# Mutating a minibinder against a cupin barrel

The target is a Cupin 2 conserved barrel domain-containing protein.

Target sequence: MGDWLEYANVVTVRLLRSQVEEVYRRRSTAPAASGDRPRPGRIGLRAVESKDLRDLVRFSETGPHHSAVFESERLWSEVVCLDRAQELGPVSDPDSDALLVLLAGEVAVQVGWRRKRLRQWGTVLVPAGSELTVRNASIEPAVILLVAAPPPTARPISE

Starting binder: QLSYKQYYLLSQFKPTAEAMEKNKVTTEEEMIEFIRKDNPDMSEEKIKIALELIKYYLKKKAQ

Modelled complex:
Amino acid sequence: MGDWLEYANVVTVRLLRSQVEEVYRRRSTAPAASGDRPRPGRIGLRAVESKDLRDLVRFSETGPHHSAVFESERLWSEVVCLDRAQELGPVSDPDSDALLVLLAGEVAVQVGWRRKRLRQWGTVLVPAGSELTVRNASIEPAVILLVAAPPPTARPISE
Amino acid sequence: QLSYKQYYLLSQFKPTAEAMEKNKVTTEEEMIEFIRKDNPDMSEEKIKIALELIKYYLKKKAQ
Repeated sequence: MGDWLEYANVVTVRLLRSQVEEVYRRRSTAPAASGDRPRPGRIGLRAVESKDLRDLVRFSETGPHHSAVFESERLWSEVVCLDRAQELGPVSDPDSDALLVLLAGEVAVQVGWRRKRLRQWGTVLVPAGSELTVRNASIEPAVILLVAAPPPTARPISE
Repeated sequence: QLSYKQYYLLSQFKPTAEAMEKNKVTTEEEMIEFIRKDNPDMSEEKIKIALELIKYYLKKKAQ
């Protein structure tokens, strides 16, 4: 039963990963100075919607983790978190351009047949009709903001 | 290929699809009821979208 050492190593790695997620989450959810809470208002009022993207950082062992950010009539957005060796895609939309921003980590991006390596703050445009694939080739976690406009379709791709 | 929002939605329904496999849910009507149980406020239109994505996931997984 060398399982004690192996168990301790597995538990330590999982705890460390959870601590990284909590650090990102803690920075985002630290209480703002006590301020006005939104009051109920009329439907359609232009109250400012805001989120700290750090609140959306989560990882899954079975593949990329996706968290919705905002959707309006004109755009849709999400945060995608890639743990070690995880990939996003291939994905495409015939009508929507997408903006990809790397918020943390390092990734290899392929748009169509072009390849680009991104580091933090690296950004690419994915034109409508182009296929996107993103691979985290680093041992460090990667966090991506993806914005598509117009909002991409939720319906199945045609038969 | 899936679009960005379809890929996002598929990731949200992956646990539901896996639970359907564990419970040997196989007919379309059983799947719809399973989706309603997990998502009681979901409209019928959204249920149909979820069902198609779950079928897509299960078909790809079986290959």

Every structure and effect reported here comes from computational prediction, not measurement.

## Design 1

The binder's L2 pairs backbones with target S92, and its K14 hydrogen-bonds to the target's T62 backbone. Does L2S/K14R make this binder stickier?

No, it is predicted to be far less sticky, with no reliable binding geometry. Neither old bond needs a particular binder side chain, so these contacts leave the loss unexplained. The starting binder remains the incumbent, the best so far.

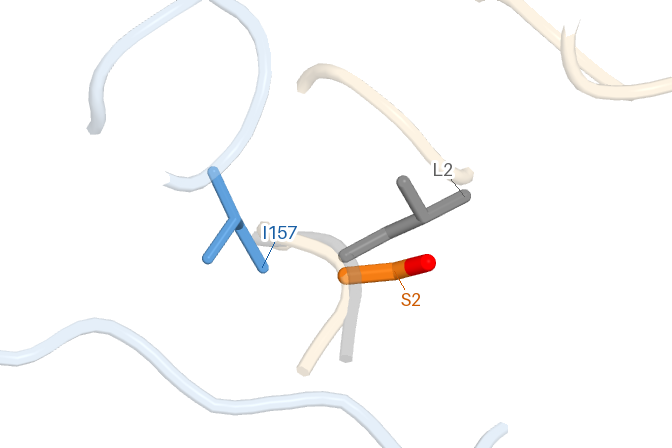
L2S near target I157, overlaid on the earlier pose, with the old side chain gray, the new one orange and target residues blue. Each close-up shows one of several predicted models, with close polar atoms joined by dashes; the text counts only contacts that most of the models share.

## Design 2

In the binder's first helix, Q6 lies along target T153 through P156 and hydrogen-bonds to the R155 backbone. Should Q6K be considered a downgrade?

Yes, a predicted downgrade, and its placement is uncertain. Lysine may be repelled by the target's positively charged R155.

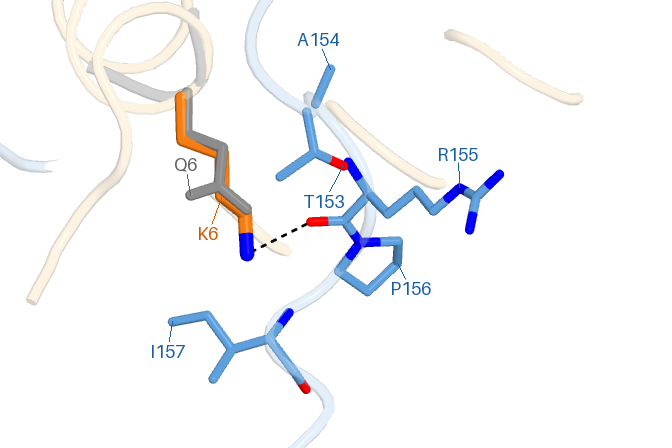
Q6K with target T153 through I157.

## Design 3

Binder S3 hydrogen-bonds to target D93, while binder Y7 rests against target H66, L88, G89 and V91. Is S3N/Y7A affinity-enhancing, affinity-reducing or affinity-neutral?

Affinity-enhancing in the prediction, so it becomes the incumbent. N3 keeps the D93 bond and adds one to the target's T153 backbone, while A7 only grazes the target. The longer amide and the removal of bulk may let the binder settle into its shifted pose, but their contributions cannot be separated.

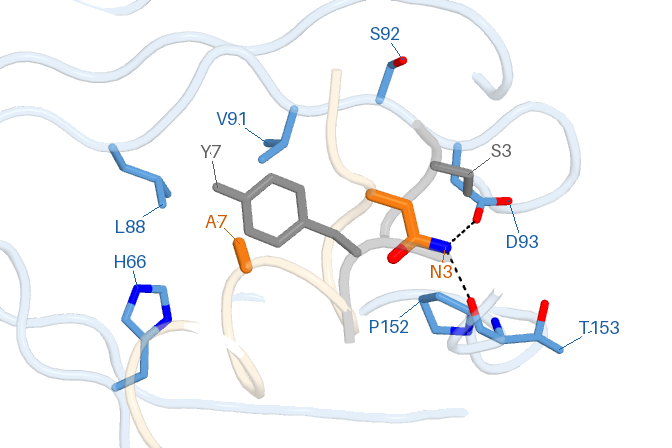
S3N/Y7A with target H66, V91, D93 and T153.

## Design 4

Binder K5 forms a salt bridge with target E71 and lies against W76 and P152 through A154. For binding, is K5R an upgrade or a downgrade?

Neither; the prediction is a sideways move, and K5 stays. Arginine preserves the bridge and bonds to the target's P152 backbone. Contacts with target W4 and Y7 disappear as the pose shifts, perhaps offsetting that gain.

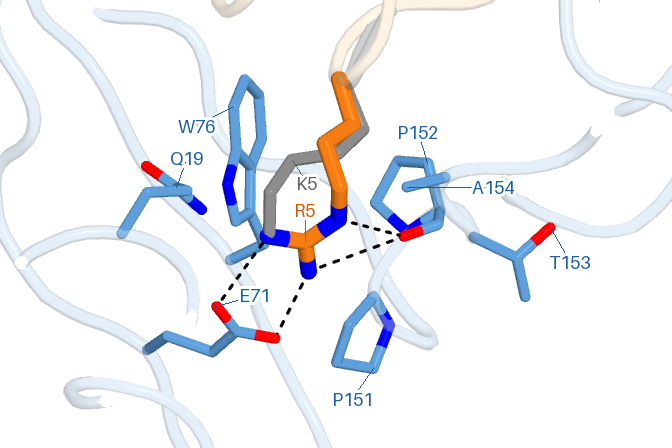
K5R with target E71, W76 and P152.

## Design 5

Binder N3 links target D93 and T153. F34, in the second helix, has no lasting target contact, and I49, in the third, touches target W4 and A154. Does N3H/F34R/I49V make the binder stickier?

No, the predicted grip weakens. H3 trades both bonds for one to target R155, and the shorter V49 loses contact. R34 stays off the interface, though replacing an aromatic residue with a charge could disturb the fold.

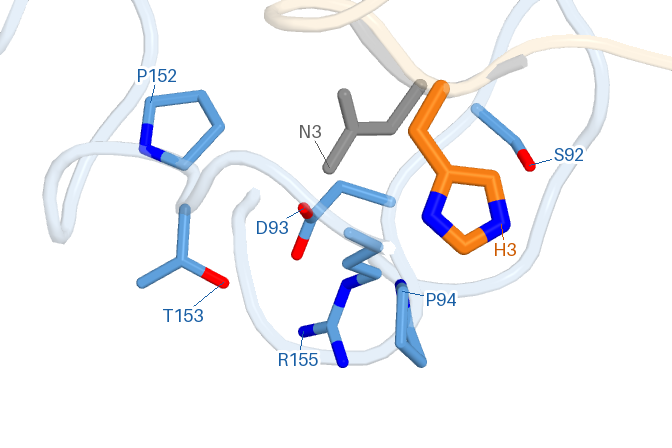
N3H with target S92, D93, T153 and R155.

## Design 6

Binder Y4 sits among target W76, V91, D93, A98, L146 and P152, and binder I49 meets target W4 and A154. Is Y4F/I49T a downgrade from the incumbent?

Yes, a modelled downgrade. Without the hydroxyl, F4 misses A98 and L146, and T49 loses contact. The binder shifts and gives up its backbone pairing with target S92. Poorer filling at either position could be responsible.

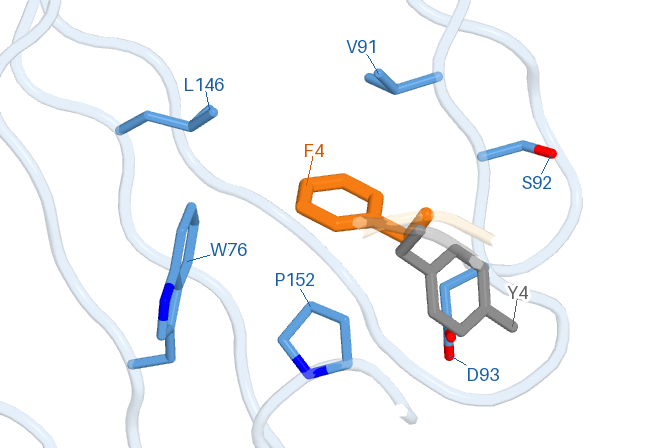
Y4F with target W76, V91 and L146, the old binder overlaid on the new pose.

## Design 7

In the binder's third helix, E52 touches target P156 and hydrogen-bonds to the I157 backbone. Does E52S enhance affinity, reduce it or leave it unchanged?

It enhances predicted affinity and is carried forward. Serine keeps both interactions, and binder I49 now reaches target R155 and P156. A smaller polar side chain probably lets the helix nestle against this loop.

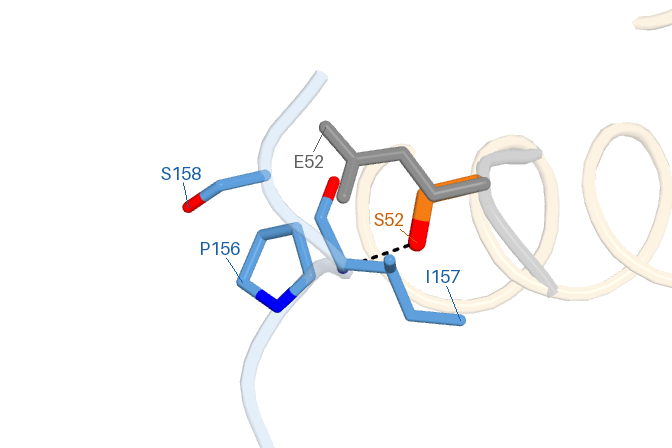
E52S with target P156, I157 and S158.

## Design 8

Binder K5 pairs with target E71, Q12 bonds to the target's H66 backbone, and I49 lies on target A154 through P156. Loop residue N39 has no steady partner. Is K5Y/Q12I/N39G/I49F an upgrade or a downgrade?

A large predicted downgrade. Y5 still touches target W76 but loses the salt bridge, and I12 swaps its hydrogen bond for contact with target Y7. F49 keeps its neighbours and G39 gains none, so the missing polar interactions are plausible causes.

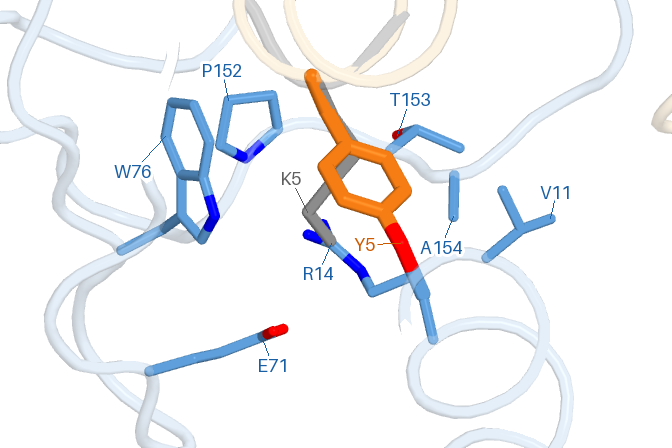
K5Y with target E71, W76 and P152.

## Design 9

Binder L2 touches target S92 and I157, Y4 fills the pocket beside target W76, K5 pairs with target E71, and D38 has no stable contact. Does L2I/Y4Q/K5Q/D38E make the binder stickier?

No, it is expected to be less sticky. I2 and E38 behave like their predecessors, but Q4 loses target D93 and A98. Q5 hydrogen-bonds to W76 and forfeits the bridge. Neutral amides seem poor substitutes for the ring and the charge.

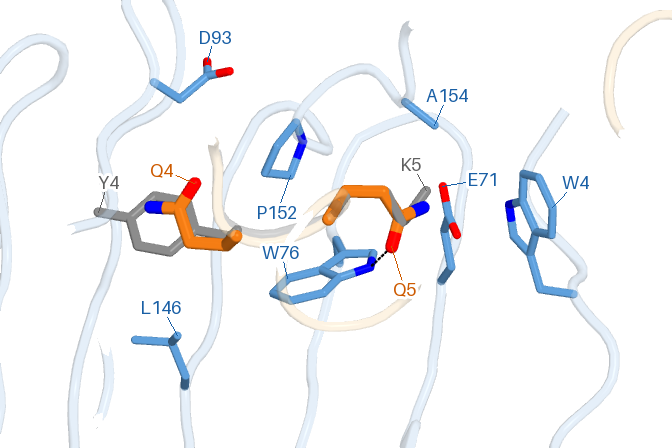
Y4Q/K5Q with target E71, W76, D93 and L146.

## Design 10

Binder L2 touches target S92 and I157, while Q6 and S52 bond to the backbones of target R155 and I157, respectively. Should L2N/Q6W/S52M count as a downgrade?

Yes, a severe predicted one, with no dependable pose. Asparagine may suit the hydrophobic I157 poorly, and the two larger residues may crowd that same loop.

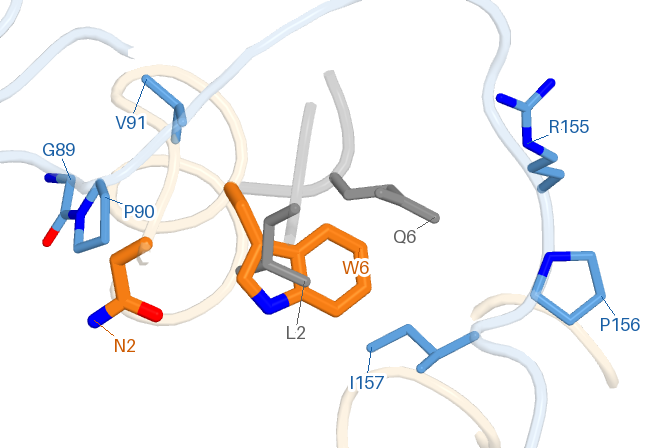
L2N/Q6W with target P90, R155 and I157, overlaid on the earlier pose.

## Design 11

Binder Q1 touches target P90 and E131, and K5 pairs with target E71. Binder N39 and K59 lack steady contacts. Is Q1S/K5R/N39Y/K59R affinity-enhancing, affinity-reducing or affinity-neutral?

It is computed to be affinity-enhancing, and all four mutations enter the incumbent. S1 hydrogen-bonds to target S92 and E131, R5 adds a bond to the target's P152 backbone, and Y39 meets target Y7. R59 remains unengaged. K5R alone was neutral earlier, so the gain probably involves its companions.

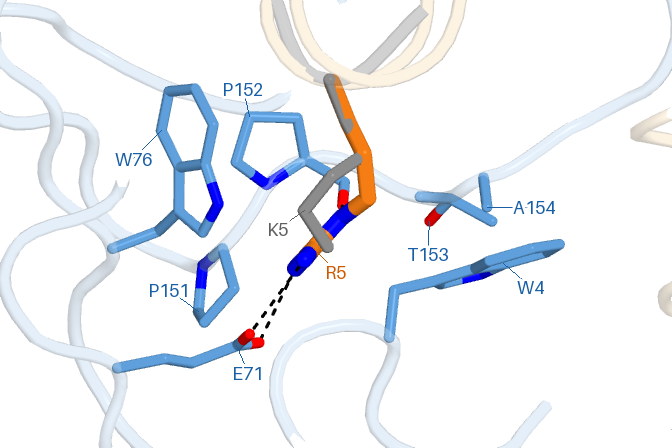
K5R with target E71, W76, P152 and T153.

## Design 12

Binder S1 bonds to target S92 and E131, and R5 to E71 and P152. Binder Y8 covers target H66, A68 and W76, while Q12 bonds to the H66 backbone. Is S1G/R5Q/Y8R/Q12E an upgrade or a downgrade?

A steep downgrade in predicted binding. G1 and E12 disengage, and Q5 exchanges its bridge and backbone bond for a bond to W76. R8 forms salt bridges with target E71 and E78, but these apparently cannot cover the losses.

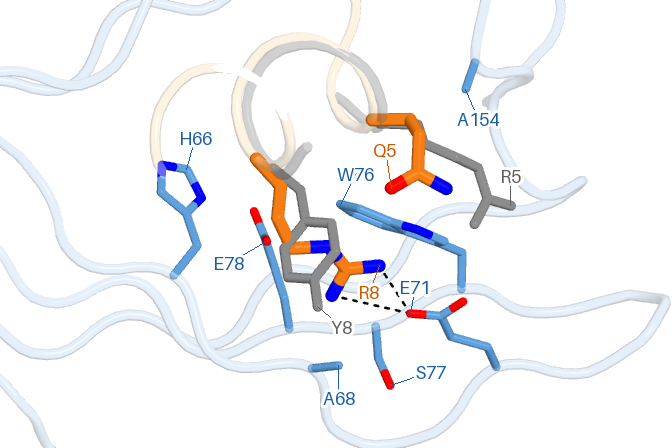
R5Q/Y8R with target H66, E71, W76 and E78.

## Design 13

Binder Q6 bonds to the target's R155 backbone, F13 touches target W4, and K14 bonds to target T62. Does Q6E/F13Y/K14V make the binder stickier?

Yes, it is predicted to be stickier and replaces the incumbent. E6 retains the backbone bond, adds a salt bridge with R155 and touches target A154 and I157. Y13 loses contact and V14 merely brushes T62. Charge pairing is a likely explanation, consistent with the Q6K result, although Q6E is not tested alone.

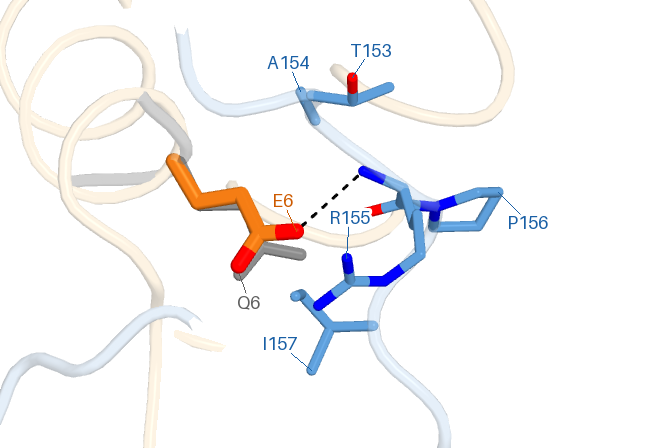
Q6E with target A154, R155 and I157.

## Design 14

Binder R5 engages target E71, W76, P152 and A154, whereas Y57, in the third helix, makes no regular contact. Is R5N/Y57D a downgrade?

Yes, a major one in the prediction, which finds no convincing pose. Short, neutral asparagine cannot form the salt bridge, and aspartate may destabilise the helix.

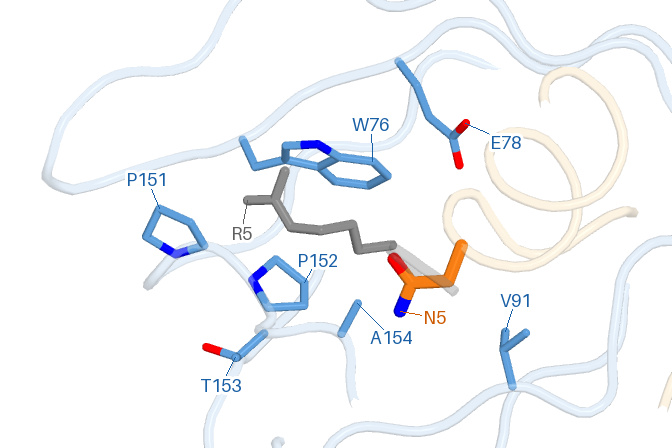
R5N with target W76, E78 and P152, overlaid on the earlier pose.

## Design 15

Binder Y4 and Y8 both touch target W76, E6 pairs with target R155, and I49 rests on target A154 through P156. Does Y4R/E6K/Y8E/I49K enhance affinity, reduce it or leave it unchanged?

It sharply reduces predicted affinity and leaves the placement unresolved. Three packing residues become charged, and lysine replaces the partner of a positive arginine. Any of these could disrupt the interface.

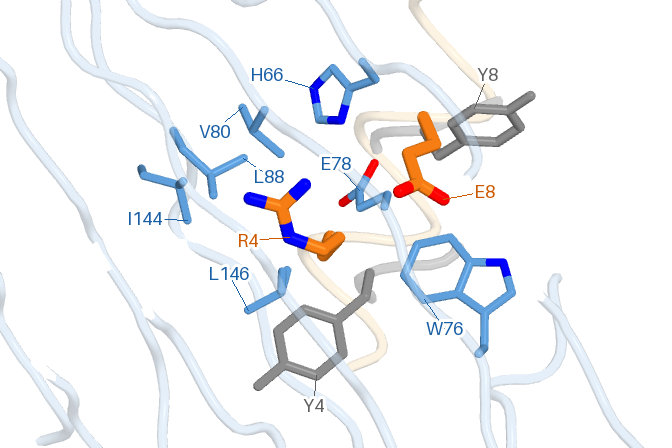
Y4R/Y8E with target H66, W76, E78 and L146, overlaid on the earlier pose.

## Design 16

Binder Y8 covers target H66 through A68 and W76. Binder S52 touches target P156 and bonds to the I157 backbone. Is Y8F/S52F an upgrade or a downgrade?

A predicted downgrade. F8 retains the same neighbours, while F52 loses P156 and the hydrogen bond. Binder L2 and E6 also lose I157. This points toward bulk at position 52, without ruling out a role for the Y8 hydroxyl.

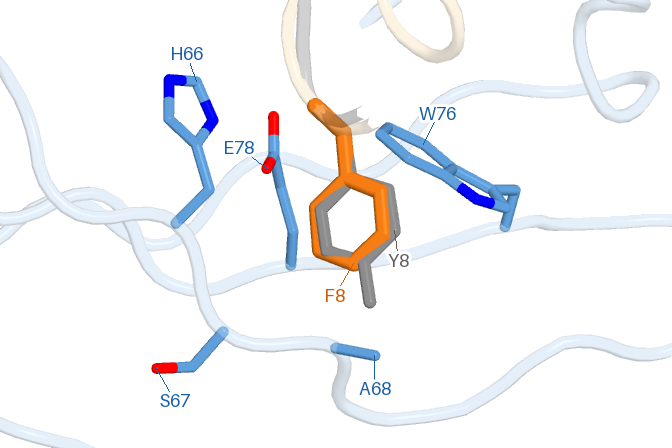
Y8F with target H66, S67, A68 and W76.

## Design 17

Binder Y4 reaches target L146 in its pocket, and S52 bonds to target I157. Binder V14 and Y56 only skim target T62 and I157, respectively. Does Y4F/V14N/S52L/Y56V make the binder stickier?

No, the modelled binding is much weaker. F4 again misses L146, N14 stays marginal, and L52 and V56 lose contact. Binder L2 and E6 leave I157 as the pose shifts, suggesting a loosened hold on both pocket and loop.

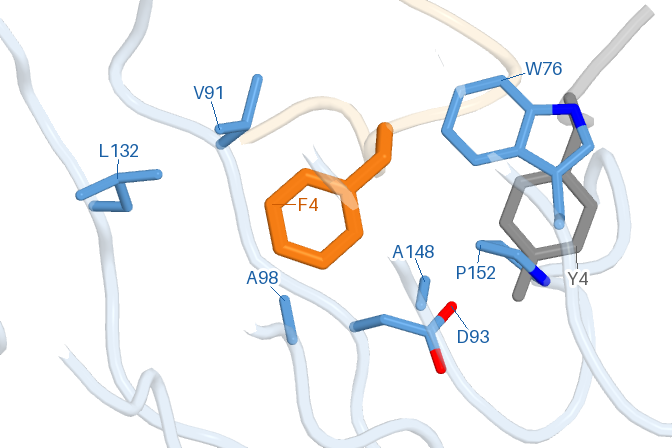
Y4F with target W76, V91 and A98, the old binder overlaid on the new pose.

## Design 18

Binder Y4 and Y8 lie against target W76 and its surroundings, while K48 lightly touches target P156. Should Y4V/Y8I/K48H be considered a downgrade?

Yes, a large predicted downgrade with no trustworthy pose. Smaller, branched side chains probably cannot fill the space of two aromatic rings. The effect of K48H is unknown.

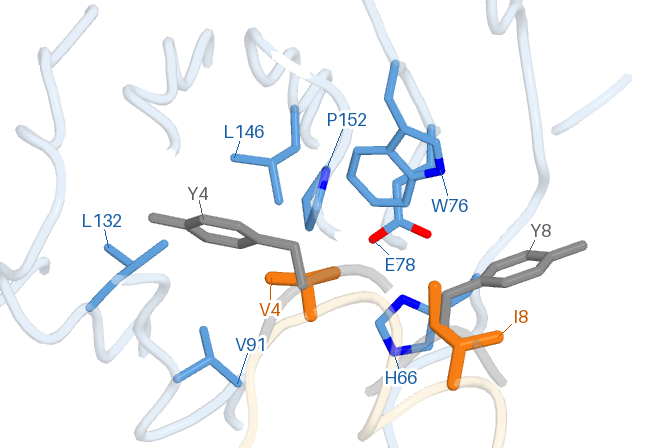
Y4V/Y8I with target H66, W76, V91 and L146.

## What this target wants

The best binder is design 13, which combines Q1S/S3N/K5R/Q6E/Y7A/F13Y/K14V/N39Y/E52S/K59R. It has a confidently modelled interface and is predicted to bind far better than the start.

Final binder: SLNYREAYLLSQYVPTAEAMEKNKVTTEEEMIEFIRKDYPDMSEEKIKIALSLIKYYLRKKAQ

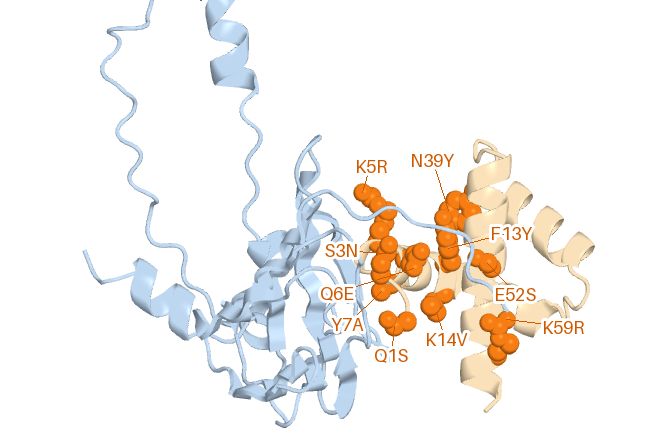
The final complex, with the target pale blue, the binder pale orange and side chains that differ from the start as orange spheres.

The binder's opening loop and first helix carry most of the interface. The predictions favor tyrosine at binder position 4, reaching target A98 and L146, and at position 8, across target H66 and W76. They favor lysine or arginine at 5 for target E71, and glutamate at 6 for target R155. Supporting these are serine at 1 near target S92, a hydrophobic residue at 2 against I157, asparagine at 3 linking D93 and T153, and glutamine at 12 for the H66 backbone. Alanine suffices at 7.

In the binder's third helix, the predictions favor isoleucine at 49 and a small hydrogen-bonding serine at 52, both against the target loop around P156.

They disfavor replacing Y4 or Y8, removing the charge at 5, putting lysine at 6, shrinking 49 or placing a bulky hydrophobic residue at 52. Only Q6K, K5R and E52S are tested alone, so the other preferences are inferred from combinations.